Biochemist: Which surface does this antibody Fv cover on its target, the bleomycin resistance protein from Bacteroidota?

The target sequence is: MKCNKTIPILRIFDYDKAIEFYVNWLGFKIDWEYPLEKNSPVYIQVSLNGLELHLSEHHGDSAPGAHVYVDCVGLKEFHKEITAKNYKYNSPGLEETFHGTWAVTINDPFFNRITFNEERN

The starting Fv is: VH: QVQLQESGPGLVKPSQTLSLTCSFSGFSIDTKLVGNGWIRQPSGKGLEWLAYIDWDDDKYYNPSLKSRLTISKDTSKNQVSLKITSVTAADTAVYFCAREEKIGIRYWGQGTLVTVSS VL: DIQMTQSTSSLSASVGDRVTITCRASQRIRKNVAWYQQKPGKAVKLLIYYASNLASGVPSRFSGSGSGTDYTLTISSLQQEDFATYFCQQTLEIHGTFGQGTKLEIK

Here is the predicted structure of the unmutated complex.
């Protein structure tokens, strides 16, 4: 068996709020939306610079309050970009961790957390 | 490599039941978030979506044809089948097996012609 | 049902031309549009999904755009192998209806 990538499935409760947070603020792109039955829950894929997430309104797909940890590079520039947008509900800090890394933790409207971590060397 | 191969009767008499089978290789029909099913095209005409069965065994039918359509799958054979009851000349078409992988219909079979004639 | 309309059934063009094919939805579909290429004797090929995303293995001369109800497929420099019939499909609903098709022919 060979694994190619991991795609976390995050629980969401409101499509418009998810778009506001992930797309309009953080800069994720919508890759596709799963076709709907009338009035059915939304299921979509979003991506940002190689990070892929599934966002689901289906209660059985994931529990709310998930935490995704992402190793990355270029975190200072990303933090500067999202801070410059002055998003009214969130202003995460760029933090130096005990282990000598940079980290930014972002809470979405559905109690999910994404921690971006960059090694300083 | 993915292959979709249709198998059908070629010729069917009016009022009979048309049975089609699609064999999949290279991928499982039970892959999460995948739908497999059938699309048809009458000669010189457009494409008509017929039915899908998804990885979770939910079945979806074209509303205008729903009373005549039955889709099923056989996971052990990696096959999806369609039956169309009470066929008429209007059911003469090329029938395509299709696999939708969230981004649209990624894989299509080559198609099999079914003619409804006395 | 969401209806997809391709008002042009046939289009003539020459190799090297820029070609645009249009598709209109009967309601807003939030970019849930796929485009397909059909040639006689060959399997139908997915070109574009979610209005503007290029499917794997599709040449970069193909592009898609649009929003709301109006969507387009563009071929920036037509090649000999691009003469085919092109279909749009709404993918907002599981019952994904197709446009009537636009046949692209040699001028």

Structural biologist: It covers a patch of beta strands, an adjoining loop and part of a helix, where aromatic and acidic side chains lie close together. All structures and effects here come from computational prediction, and none is confirmed by experiment. H: and L: mark the binder's heavy and light chains, target residues have no prefix, and numbering is sequential along each chain.

Biochemist: With the starting Fv as the working design, what does L:N32L + L:E93R do?

Structural biologist: That mutant is predicted to bind worse. L:Asn32 in CDR-L1 rests against Glu33 and hydrogen-bonds to it, while L:Glu93 in CDR-L3 only grazes Pro35 and Leu36. The mutant cannot be placed reliably, so its contacts are unknown. Leucine's inability to form that hydrogen bond may matter, but either mutation could be responsible.

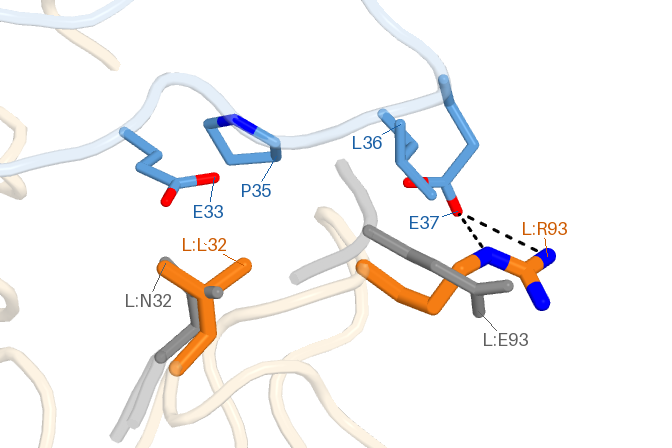
L:N32L + L:E93R near Glu33, Pro35, Leu36 and Glu37, with old side chains gray, new ones orange and target residues blue. In every panel, a dashed line is a polar contact in that particular model; the discussion ignores those that don't recur across predictions.

Biochemist: And L:N32I alone?

Structural biologist: It comes out far behind in the prediction, with no trustworthy binding geometry. Isoleucine is branched and nonpolar, so it probably leaves the Glu33 carboxylate without the partner that asparagine supplies.

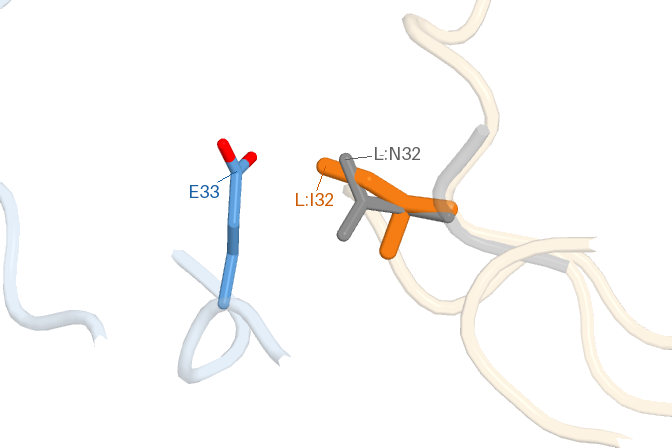
L:N32I beside Glu33, with the mutant overlaid on the working design's pose.

Biochemist: What happens with L:Y50R, in CDR-L2?

Structural biologist: The modelled interface deteriorates sharply. L:Tyr50 lies across Ile30, Asp31, Trp32 and Glu33. Arginine might seem suited to those acids, but the mutant's placement is uncertain. I infer that this strand favors a broad ring over a flexible, charged chain.

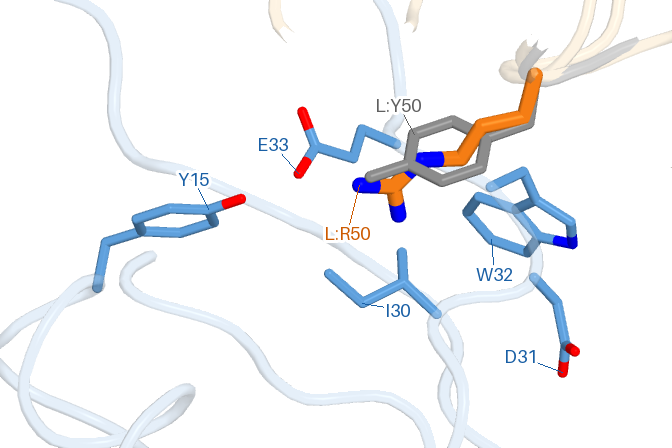
L:Y50R superimposed on the working design's pose, near Tyr15 and Ile30 through Glu33.

Biochemist: How about L:N53K in the same loop?

Structural biologist: It is a much poorer predicted binder. L:Asn53 hydrogen-bonds to the backbone of Asp31, and no dependable arrangement emerges with lysine. A backbone partner has little freedom to move, so a longer side chain may simply overshoot it.

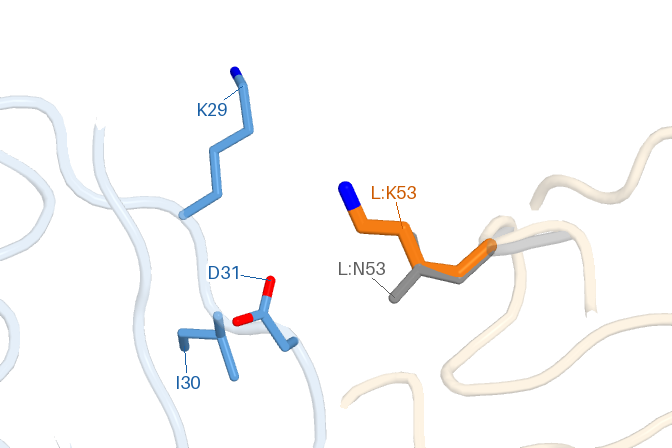
L:N53K near Lys29, Ile30 and Asp31, overlaid on the working design's pose.

Biochemist: What does H:E100V do in CDR-H3?

Structural biologist: Predicted binding is essentially unchanged. Glutamate and valine both just brush Pro35, which suggests that the charge matters little here. The working design keeps glutamate.

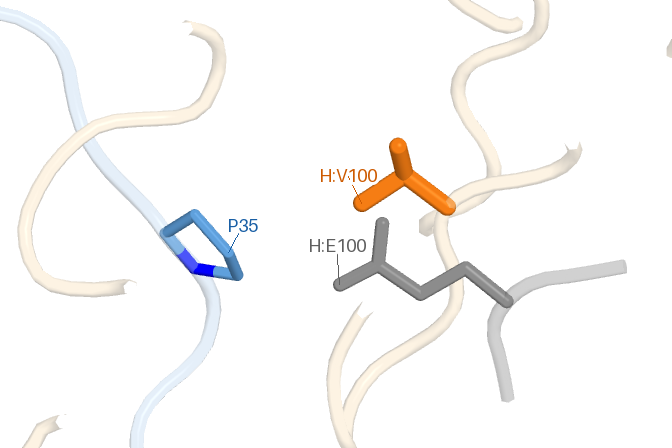
H:E100V beside Pro35.

Biochemist: And H:L33D + L:Y50N?

Structural biologist: The pair is predicted to destabilize the complex severely. H:Leu33 in CDR-H1 nestles against Tyr34 and Tyr43, while L:Tyr50 covers the strand around Trp32. The new contacts cannot be assigned with confidence. Both mutations put small polar groups in place of packing surface, a plausible cost, though their shares cannot be separated.

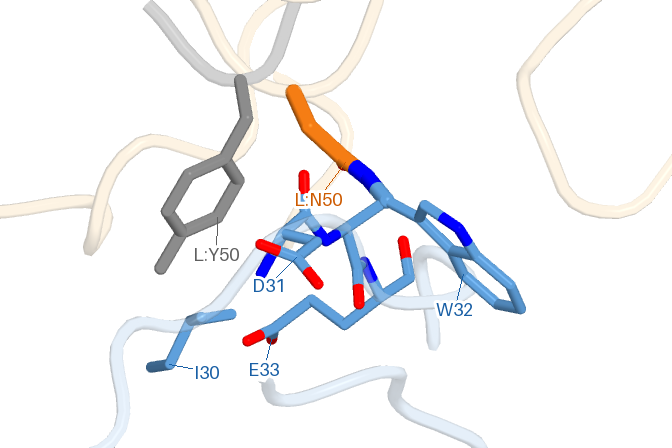
L:Y50N beside Ile30, Asp31, Trp32 and Glu33.

Biochemist: How does L:R30F fare, in CDR-L1?

Structural biologist: It is predicted to bind far worse. L:Arg30 leans on Tyr15 in the helix and forms a salt bridge with Glu33. Phenylalanine could in principle meet the tyrosine but cannot pair with the acid. That may explain the loss, although the mutant's position is unresolved.

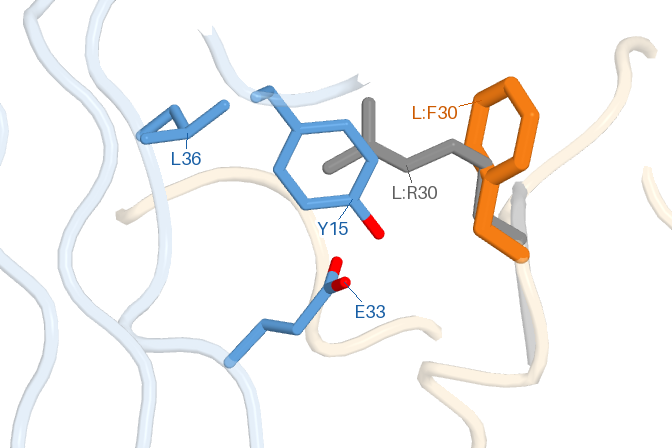
L:R30F overlaid on the working design's pose, with Tyr15, Glu33 and Leu36.

Biochemist: What about L:N53M?

Structural biologist: This mutant falls far behind in the prediction and has no reliable placement. Methionine cannot reproduce the amide's hydrogen bond to the Asp31 backbone. Since both charged and neutral replacements suffer, asparagine's short reach and bonding geometry probably matter.

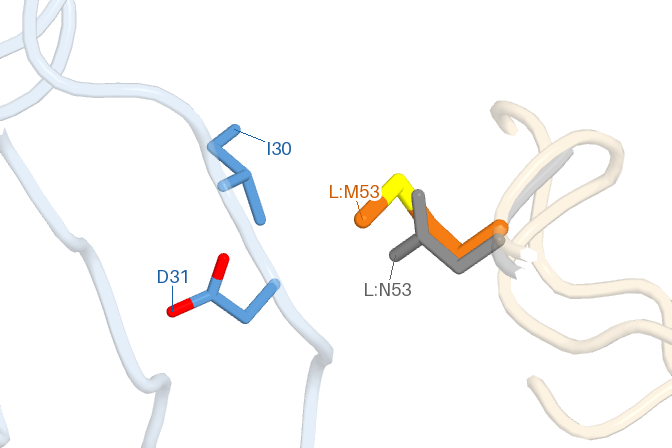
L:N53M near Ile30 and Asp31, superimposed on the working design's pose.

Biochemist: And L:L92Y, in CDR-L3?

Structural biologist: It is predicted to bind better and becomes the working design. The backbone hydrogen bond between this position and the Leu36 backbone persists, and tyrosine now also packs against Leu36. That added surface plausibly accounts for the gain, even though the framework residue L:Tyr49 loses its packing against Trp32.

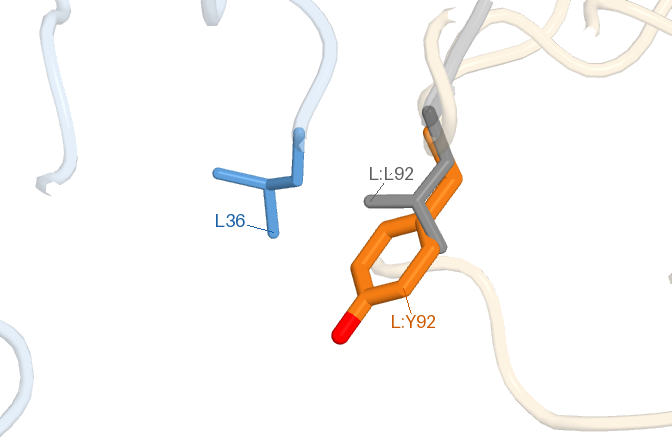
L:L92Y beside Leu36.

Biochemist: On that background, what does H:K32F + H:K102Y do?

Structural biologist: The modelled interface improves, and both mutations are carried forward. In CDR-H1, H:Lys32 forms a salt bridge with Asp61, whereas H:Phe32 sits against Tyr43. In CDR-H3, H:Tyr102 takes over lysine's contact with Trp32. Rings may suit these aromatic neighbors better than flexible lysines do, but neither mutation can be credited alone.

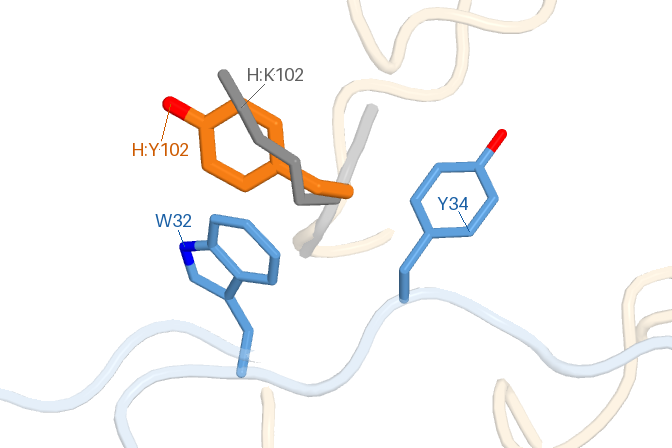
H:K102Y near Trp32 and Tyr34.

Biochemist: What about the next residue along, with H:I103G?

Structural biologist: It comes out ahead in the prediction and joins the working design. H:Ile103 presses against Trp32, while glycine hardly reaches it, so the contacts do not explain the gain. Glycine might let the loop adopt an easier conformation, but that is conjecture.

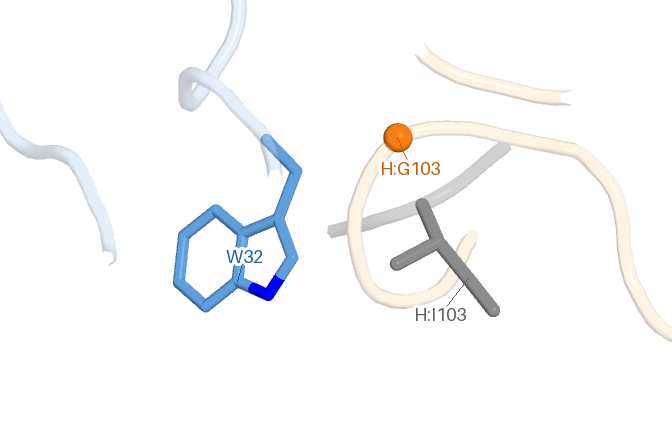
H:I103G beside Trp32.

Biochemist: How does H:L33P + L:I94A compare?

Structural biologist: It is a far poorer predicted binder. Proline retains the contact that H:Leu33 has with Tyr43. In CDR-L3, L:Ile94 lies along Pro35, Leu36 and Glu37 and shares a backbone hydrogen bond with Leu36, whereas alanine loses that bond and merely skims Pro35 and Glu37. The salt bridge from L:Arg30 to Glu33 also disappears.

Elsewhere, H:Trp55 gains packing with Tyr43 and a hydrogen bond to Asp61, and H:Asp56 gains a hydrogen bond to His58, evidently without compensating. A loosened hold on the target loop could explain the result, but proline may contribute too.

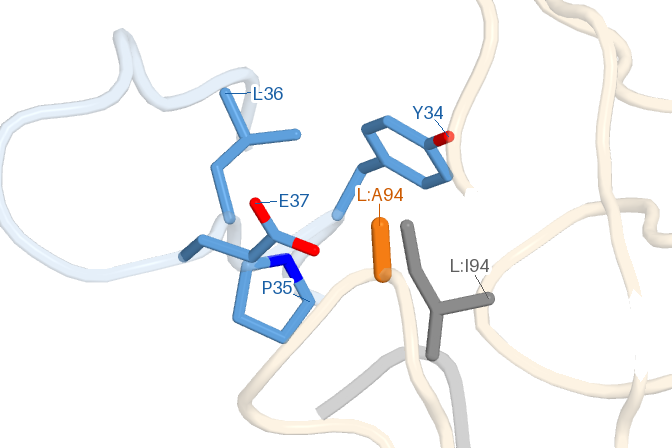
L:I94A beside Tyr34, Pro35, Leu36 and Glu37.

Biochemist: What does L:N32Y do?

Structural biologist: It is predicted to destabilize the complex greatly, and the binding geometry becomes uncertain. Tyrosine can donate a hydrogen bond, but its hydroxyl sits much farther out than asparagine's amide, probably too far to preserve the fit against Glu33.

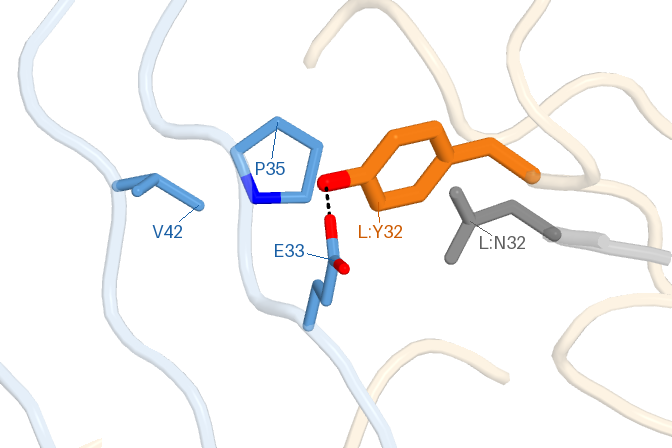
L:N32Y near Glu33, Pro35 and Val42.

Biochemist: And L:R30K + L:Y49R?

Structural biologist: The modelled interface deteriorates badly. In the working design, L:Arg30 engages Tyr15 and Glu33, while L:Tyr49 makes only glancing contact with Asp31. The mutant's contacts cannot be read reliably. Lysine keeps the charge but lacks arginine's flat guanidinium group, which may matter, although the framework mutation could also be responsible.

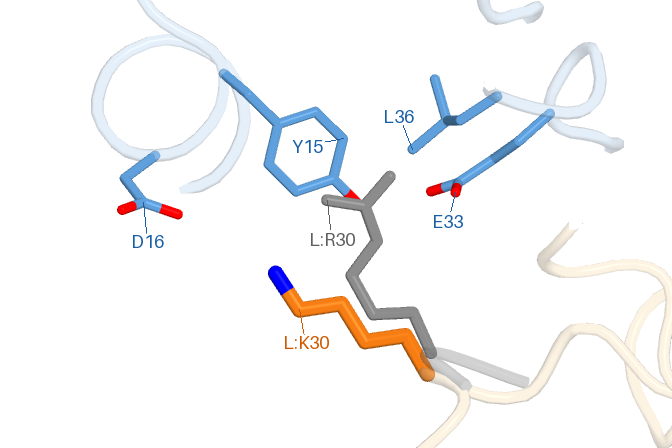
L:R30K overlaid on the working design's pose, near Tyr15, Asp16, Glu33 and Leu36.

Biochemist: What about L:N32K?

Structural biologist: It is predicted to bind much worse. Lysine could in principle replace the hydrogen bond to Glu33 with a salt bridge, yet no convincing bound arrangement appears. Taken with leucine, isoleucine and tyrosine, this suggests that the site needs a compact polar group, and that opposite charge is not enough.

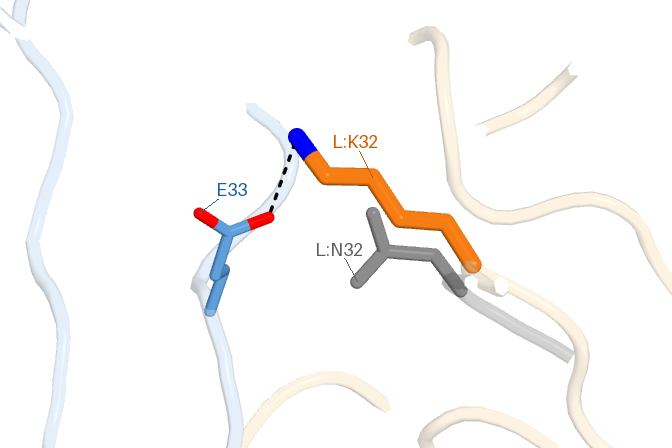
L:N32K beside Glu33.

Biochemist: Which design leads overall?

Structural biologist: The one carrying H:K32F + H:K102Y + H:I103G + L:L92Y. It is predicted to bind far better than the starting Fv, and its interface is modelled with confidence.

Its sequence is: VH: QVQLQESGPGLVKPSQTLSLTCSFSGFSIDTFLVGNGWIRQPSGKGLEWLAYIDWDDDKYYNPSLKSRLTISKDTSKNQVSLKITSVTAADTAVYFCAREEYGGIRYWGQGTLVTVSS VL: DIQMTQSTSSLSASVGDRVTITCRASQRIRKNVAWYQQKPGKAVKLLIYYASNLASGVPSRFSGSGSGTDYTLTISSLQQEDFATYFCQQTYEIHGTFGQGTKLEIK

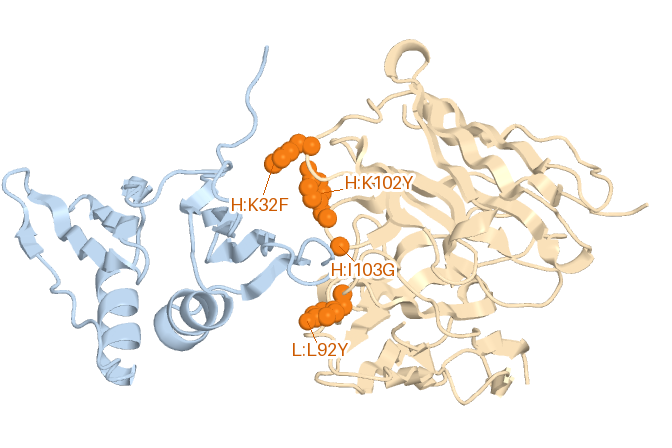
The final complex, with the target pale blue, the binder pale orange and side chains that differ from the start as orange spheres.

Biochemist: So what does this target want from a binder?

Structural biologist: The predictions favor closely fitted polar contacts along the strand: L:Arg30 and the small amide of L:Asn32 at Glu33, and L:Asn53 at the Asp31 backbone, with the ring of L:Tyr50 lying alongside. At the target loop they favor large packing side chains, L:Tyr92 and L:Ile94, whose backbones both bond to Leu36.

On the heavy chain, the favored design sets H:Phe32 and H:Leu33 against Tyr43 and H:Tyr102 against Trp32, though the two new rings are supported only as a pair. H:Trp55 meets Tyr34 and H:Tyr60 meets Glu37, but no mutant tests either. Glycine is preferred to isoleucine at H:103, and H:100 tolerates valine.

The predictions argue against longer or nonpolar replacements for the two asparagines, against giving up L:Arg30 or the L:Tyr50 ring, and against adding positive charge merely because a target acid is nearby.